Substitution variants of a minibinder against cysteine dioxygenase

Target, cysteine dioxygenase: MAQAQVANYTMEAFVEDVNEVFRTIEDPHIQAKTVSEHLEVLLAVPGWLEEKLELEEEGGFGRFSLHLDEESGHPGNGWWLMASVQKPGQDNLPHDHGLTWVVYGVYQGEIQQRKWRWAFPGEGVDKAQIVEHGRFLQKNGAAAYFMPGEIHDTLNTKEEGRTLVVRLESQKLDRVTRFQYNPEEGTMKVMDR

Starting binder: MTVAEKLAKIKEVMPDASSAMPQFSLHALRMDPGVDEEIRRYLKYYGQTDEQAEKVIDIALAP

A model of the two together, with the target as the first chain:
Amino acid sequence: MAQAQVANYTMEAFVEDVNEVFRTIEDPHIQAKTVSEHLEVLLAVPGWLEEKLELEEEGGFGRFSLHLDEESGHPGNGWWLMASVQKPGQDNLPHDHGLTWVVYGVYQGEIQQRKWRWAFPGEGVDKAQIVEHGRFLQKNGAAAYFMPGEIHDTLNTKEEGRTLVVRLESQKLDRVTRFQYNPEEGTMKVMDR
Amino acid sequence: MTVAEKLAKIKEVMPDASSAMPQFSLHALRMDPGVDEEIRRYLKYYGQTDEQAEKVIDIALAP
């Protein structure tokens, strides 16, 4: 097990590391992987997120901006760090992030990630058909990343309490077209921005 | 063209692409033709040329 390297690591240091990634790494897959590794160091720092969000011991559900960067990102259009304080059983439908890579980090609790692939010929290619292609439980301290066009959903599997997720989007999604999927009907639709 | 015919032609345009690229591109453009610029960027992001991207868009949007 790696020794915690968190004595002086802060959200501000993480922001500097992310901007260094955008300045020095061209390959977006390597960018996402490297940012995920930095995020795991930040996720291991006790108490910083609760302090930033002024959280009580329970509740505090919602979505919160932690850092909006206007000057870098990939492919451009800034980048955004946010937190999600999730209720037990909180779920979303399968979706992508358009031309954006994203990192999901679990600070406290856990989420189930489901990954989806497009159907093969003979599985309904005349529809926007996707099928489940794996799932995993993402526990506290872990980060996972998704590249442009990759389809996933999340479920807070806890029966009680809250899960705290830290998410980084390689560009702000307010100008990005992305889709939500209905696997039962084989349809897709543009998500609201 | 049928959806299957369009998909086959798009795969011919991008023979080295993952199977996800033809399907995402085709169905996204069929759902909303206005996403053509974002699909162009998506394809180039994954290593296709400008010429490949334009052909894919033309096939997807054909009658």
């Amino acid at each position: 097990m790696a020794q915690a390297q968190v004595a002086n690591y802060t959200m501000e240091a993480f922001v500097e590391d992310v901007n260094e990634v955008f300045r020095t790494i061209e390959d977006p897959h390597i960018q996402a992987k490297t940012v995920s590794e930095h995020l795991e160091v930040l996720l291991a720092v006790p108490g910083w997120l609760e302090e930033k969000l002024e959280l009580e011991e329970e509740g505090g559900f919602g979505r919160f901006s932690l850092h909006l960067d206007e000057e870098s990102g990939h492919p451009g259009n800034g980048w955004w760090l946010m937190a999600s304080v999730q209720k037990p059983g909180q779920d979303n439908l399968p979706h992508d992030h358009g031309l954006t890579w994203v990192v999901y980090g679990v600070y406290q609790g856990e989420i189930q990630q489901r990954k989806w692939r497009w159907a093969f010929p003979g599985e309904g290619v005349d529809k926007a058909q996707i099928v489940e292609h794996g799932r995993f439980l993402q526990k506290n301290g872990a980060a996972a990343y998704f590249m442009p066009g990759e389809i996933h959903d999340t479920l807070n599997t806890k029966e009680e309490g809250r899960t705290l997720v830290v998410r980084l989007e390689s560009q702000k999604l307010d100008r990005v077209t992305r889709f939500q999927y209905n696997p039962e009907e084989g349809t897709m639709k543009v998500m609201d921005r | 063209m049928t959806v299957a015919e369009k998909l086959a032609k798009i795969k011919e345009v991008m023979p080295d692409a993952s199977s996800a690229m033809p399907q995402f591109s085709l169905h996204a453009l069929r759902m909303d033709p206005g996403v053509d610029e974002e699909i162009r960027r998506y394809l180039k992001y994954y290593g296709q040329t400008d010429e490949q991207a334009e052909k894919v868009i033309d096939i997807a949007l054909a009658p």

All structures and outcomes below were computed with a structural model and have not been verified by measurement.

1. The edit Ala28→Val enlarged a residue in binder helix 2 that rested against target Phe179. It was predicted to destabilize the complex severely. Valine still met Phe179, but the binder shifted and its Phe24 lost contact with that ring, suggesting little room for a branched side chain.

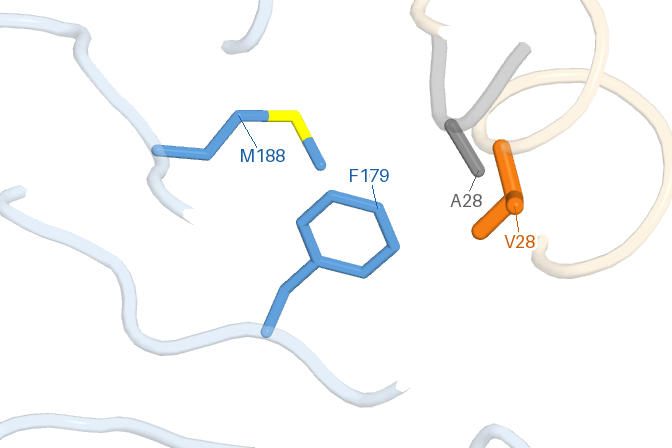
Ala28→Val, with the old side chain in gray, the new one in orange, and target Phe179 and Met188 in blue. Throughout, dashed lines are the polar contacts of just the one model drawn; the text counts only contacts that most of the models share.

2. Ala28→Trp replaced the same methyl group beside target Phe179 with a large aromatic side chain. By the score, this candidate was far inferior to the parent sequence. Tryptophan reached target Gly98 as well as Phe179, but the pose moved and binder Glu38 lost its hydrogen bond to the backbone of target Thr177. The ring probably fitted only by displacing the binder.

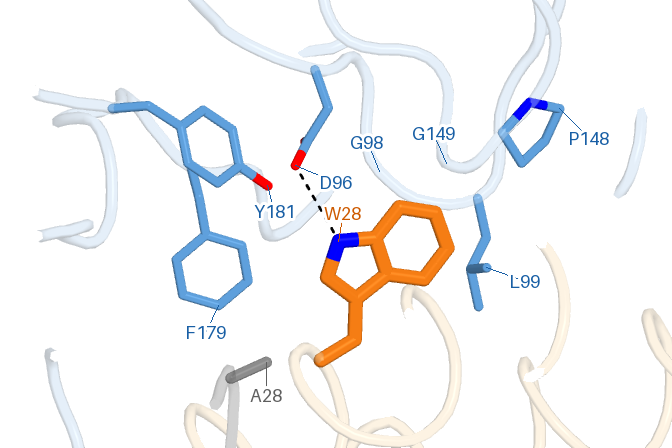
Ala28→Trp among target residues including Gly98, Leu99 and Phe179.

3. Ala28→Asn put an amide at the contact with target Phe179. Binding was predicted to be greatly impaired. The binder could not be placed reliably, possibly because a larger, polar group is costly to bury against a phenyl ring.

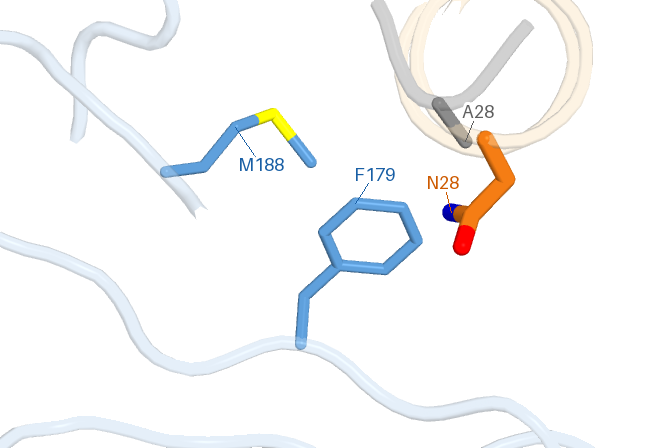
Ala28→Asn with target Phe179 and Met188.

4. Ala28→Glu introduced a negative charge where alanine had touched target Phe179. The edit was predicted to destabilize the complex strongly. No dependable pose emerged, so a penalty for added bulk and buried charge remained only an inference.

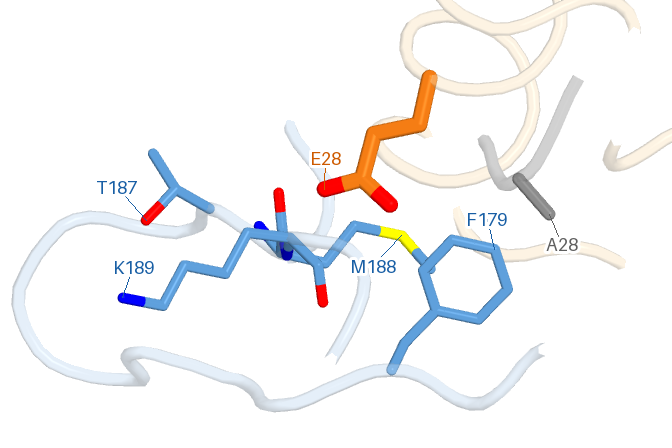
Ala28→Glu, overlaid on the parent pose, near target Phe179, Met188 and Lys189.

5. Glu38→Arg reversed the charge of a residue in binder helix 3 that lay against target Thr177 and hydrogen-bonded to its side chain and backbone. The candidate scored as far inferior. Arginine only grazed target Leu99, and the binder moved, bringing its Val3 and Leu7 against target Pro121. These contacts apparently could not replace the hydrogen bonds accepted by the carboxylate.

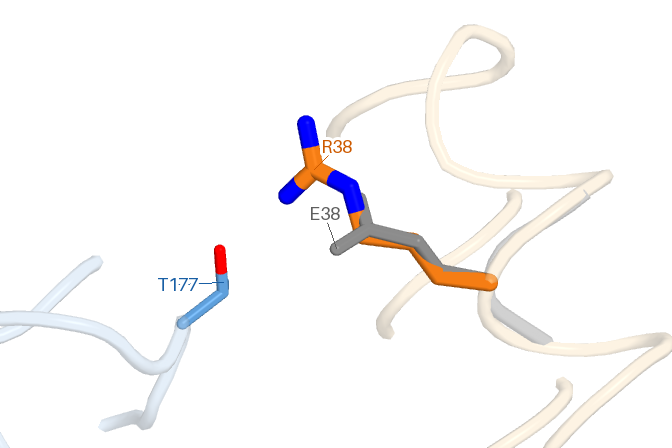
Glu38→Arg beside target Thr177, with the parent binder overlaid on the new pose.

6. Ala28→Met substituted a long, flexible side chain for the alanine against target Phe179. A large impairment of binding was predicted. Methionine touched target Leu99, Thr177 and Phe179, but the pose changed and binder Met31 left target Met188. Flexibility seemingly did not offset the extra volume.

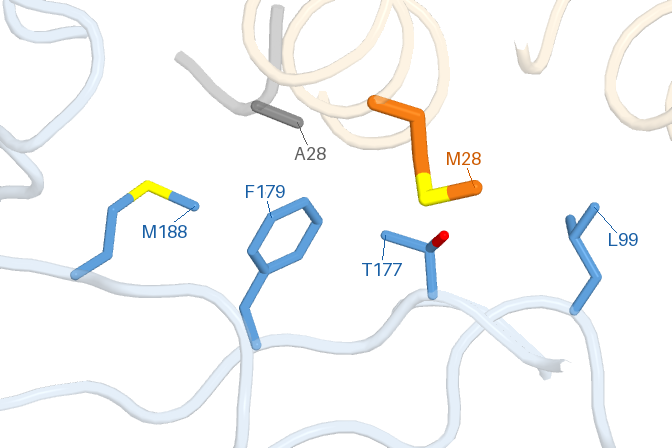
Ala28→Met with target Leu99, Thr177, Phe179 and Met188.

7. Ala28→Leu presented another hydrophobic side chain to target Phe179, the alanine's partner. This candidate was far inferior by the score. Leucine contacted target Thr177 and Phe179 in a displaced pose, and binder Glu38 lost both hydrogen bonds to Thr177. Crowding here probably disrupted that nearby polar anchor.

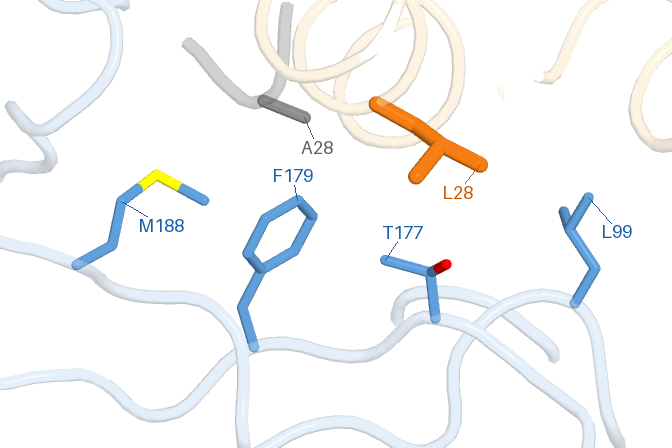
Ala28→Leu with target Leu99, Thr177, Phe179 and Met188.

8. Tyr45→Ile removed a ring in binder helix 3 that only brushed target His74. The edit was predicted to impair binding. Isoleucine made fuller contact with His74, but binder Glu38 lost its hydrogen bond to the backbone of target Thr177, which may have outweighed the local gain.

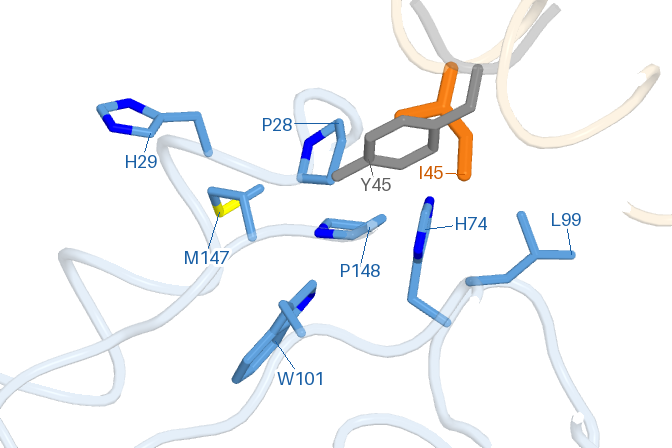
Tyr45→Ile among target residues including Pro28, His74 and Trp101.

9. Val35→Glu placed a charge at a site in binder helix 3 that had rested on target Thr177. The complex was predicted to be greatly destabilized. Glutamate formed a hydrogen bond to Thr177 and a salt bridge with target Arg193, but the binder shifted and its Glu38 lost both bonds to Thr177. The two carboxylates may have competed for one site.

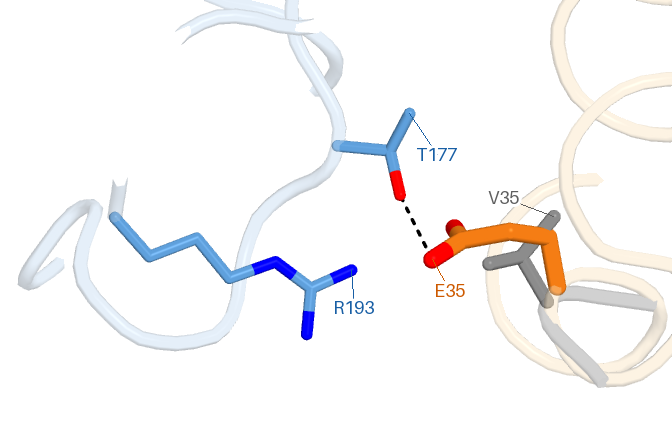
Val35→Glu with target Thr177 and Arg193, the parent binder overlaid on the new pose.

10. Ala28→Lys brought a long, positively charged side chain to the alanine's place on target Phe179. The candidate was inferior to the parent sequence by the score. Lysine lay along target Phe179 and Met188 and formed a salt bridge with target Asp96, although the pose moved and binder Phe24 lost Phe179. The ion pair may explain why the penalty was milder than for the other enlargements here.

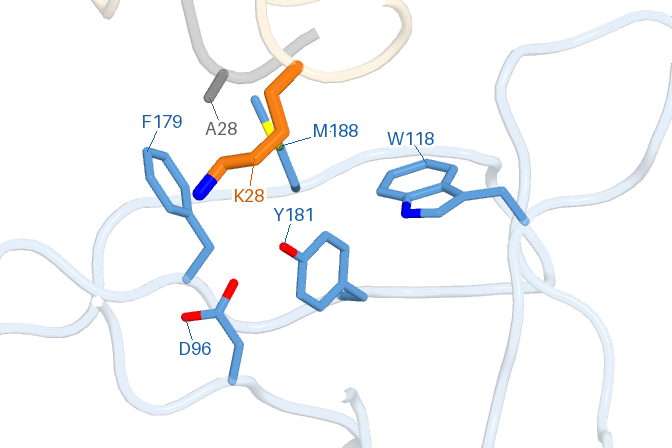
Ala28→Lys with target residues including Asp96, Phe179 and Met188.

11. His27→Trp enlarged a ring in binder helix 2 that contacted target Trp118 and Met188. It was predicted to impair binding severely. Tryptophan kept both partners and added target Lys127 and Ala128, so the contacts did not explain the loss.

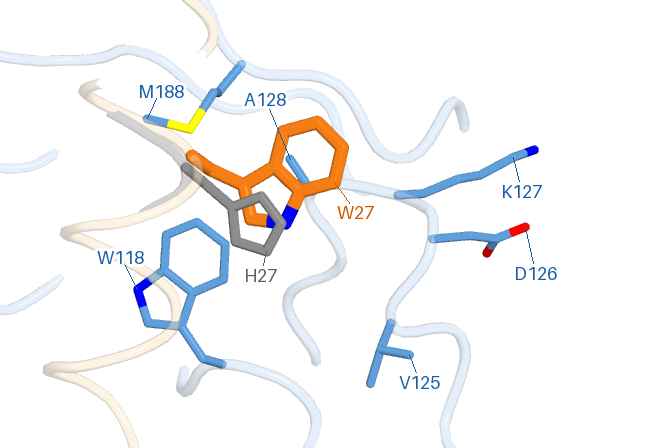
His27→Trp with target residues including Trp118, Lys127, Ala128 and Met188.

12. Pro22→Arg changed a residue in binder helix 2 that had no persistent contact with the target. The edit was predicted to stabilize the complex and was carried forward. Arginine likewise found no lasting partner, although binder Tyr45 settled against target His74. Removing proline, which lacks a backbone amide hydrogen, may have favored the helix.

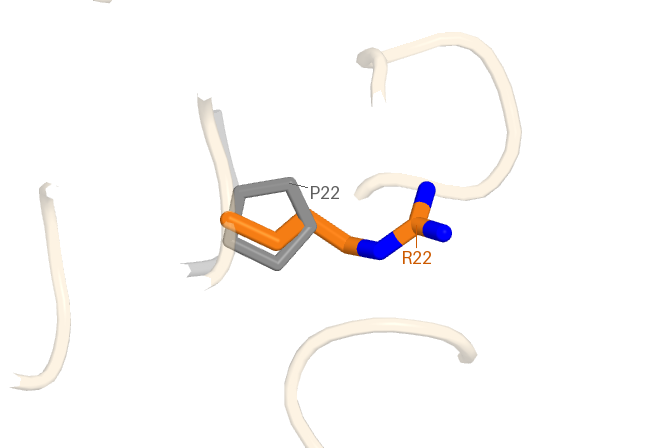
Pro22→Arg, with the parent binder overlaid on the new pose and no target residue near enough to draw.

13. Asp36→Ala, made with Arg22 in place, removed a charge from binder helix 3 at a site that did not steadily touch the target. Superior by the score, this candidate became the parent sequence. Alanine also stayed clear of the target. Elsewhere, binder Val3 gained contacts with target Pro121 and Glu123, including a hydrogen bond from its backbone to Glu123, while binder Tyr46 lost one to the backbone of target Leu99. The benefit was probably indirect, perhaps reflecting alanine's greater helix propensity.

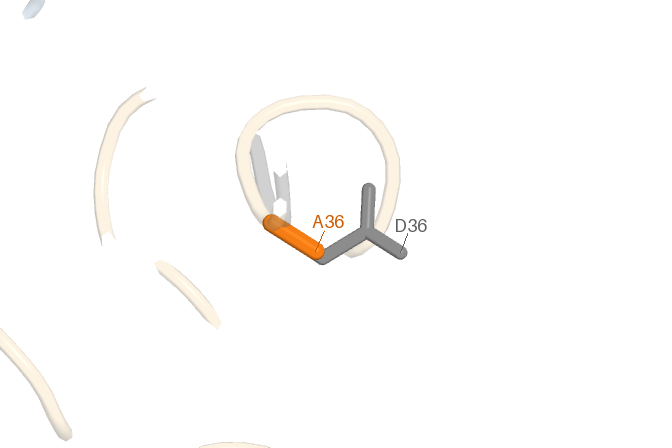
Asp36→Ala, with no target residue near enough to draw.

14. Ser25→Asp added a charge in binder helix 2, where serine had lightly touched target Leu99. A large destabilization of the complex was predicted. No reliable pose was obtained; a carboxylate may have been poorly tolerated so near a hydrophobic surface.

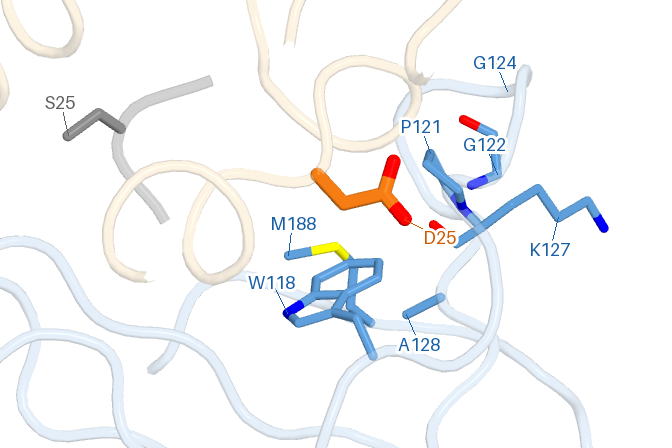
Ser25→Asp, overlaid on the parent pose, with target residues including Trp118, Pro121 and Met188.

15. Thr2→Trp enlarged a binder loop residue in marginal contact with target Glu123. The candidate scored as inferior. Tryptophan lay against Glu123, but binder Phe24, Met31 and Tyr42 lost target Arg178, Asp126 and Thr100, respectively. A peripheral gain seemingly came at the expense of more central packing.

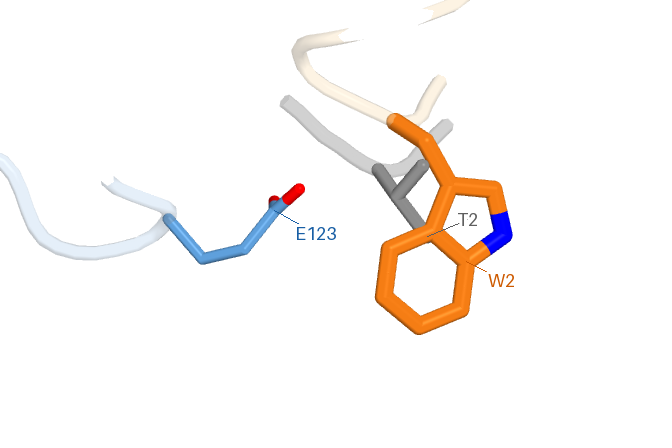
Thr2→Trp beside target Glu123.

16. Met31→Phe altered a residue in binder helix 2 that touched target Asp126, Phe179 and Met188. Predicted binding was essentially unchanged, and methionine was retained. Phenylalanine kept Phe179 and Met188 and exchanged Asp126 for target Val190. Binder Val35 gained target Thr177 while binder Phe24 lost target Thr177 and Arg178, so gains and losses may have cancelled.

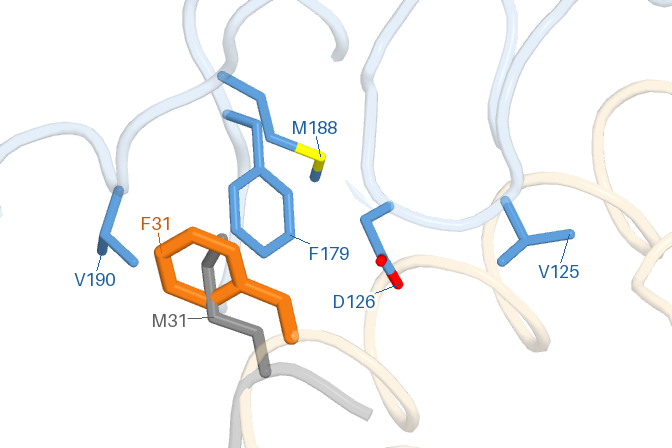
Met31→Phe with target residues including Asp126, Phe179, Met188 and Val190.

17. Tyr42→Asn shortened a residue in binder helix 3 that contacted target Pro75, Leu99, Thr100 and Val176 and hydrogen-bonded to target Gln171. The edit was predicted to improve binding and was kept. Asparagine preserved the Leu99 contact and the Gln171 bond and added a hydrogen bond to target His74. Binder Tyr46 regained its bond to the Leu99 backbone, and binder Arg30 met target Val125. A compact amide probably suited this partly polar site better than the ring.

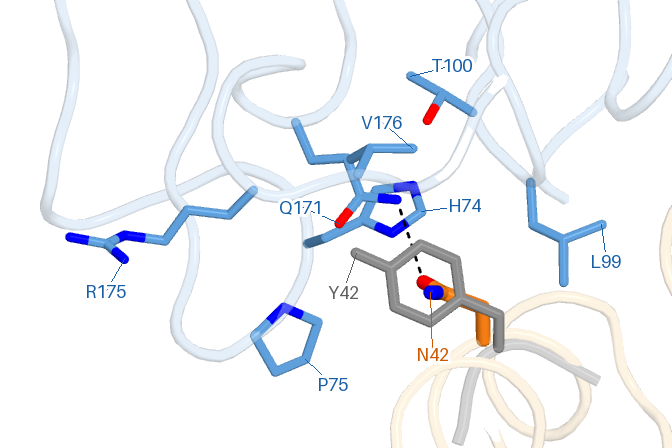
Tyr42→Asn with target residues including His74, Leu99 and Gln171.

The best candidate combined Pro22→Arg, Asp36→Ala and Tyr42→Asn. It was far superior to the starting binder by the score, and its interface was predicted with confidence.

Final binder: MTVAEKLAKIKEVMPDASSAMRQFSLHALRMDPGVAEEIRRNLKYYGQTDEQAEKVIDIALAP

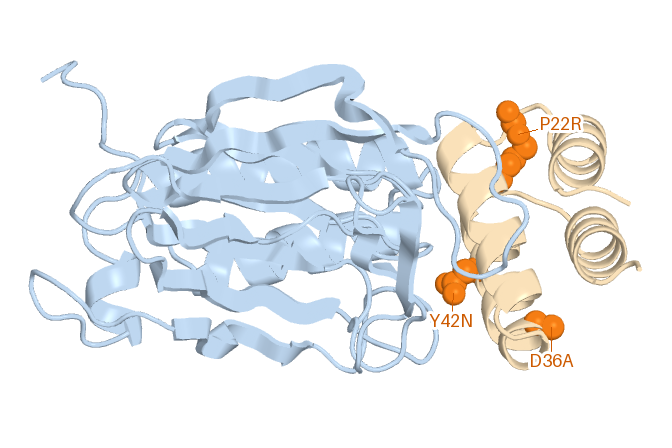
The final complex, with the target in pale blue, the binder in pale orange and the side chains that differ from the start as orange spheres.

Overall, the predictions favored a closely fitted, largely hydrophobic face on binder helix 2. Binder Phe24 lay across target Leu99, Phe179 and their neighbors, binder His27 met target Trp118 and Met188, and position 31 accepted methionine or phenylalanine against Phe179. Position 28 was best left small, as alanine outscored every replacement tried.

On helix 3, the predictions favored hydrogen-bonding side chains: a carboxylate at binder position 38 for target Thr177 and Arg193, a small amide at 42 for target His74 and Gln171, and tyrosines at 45 and 46 around target Pro28 and His74, although Tyr46, like Phe24, was never varied. Away from the interface, helix-forming residues were preferred at 22 and 36. The predictions disfavored tryptophan at binder positions 2 and 27, acidic residues at 25 and 35, isoleucine at 45 and charge reversal at 38. Extra contacts gave no predicted benefit when they came with a shift in the binder's pose.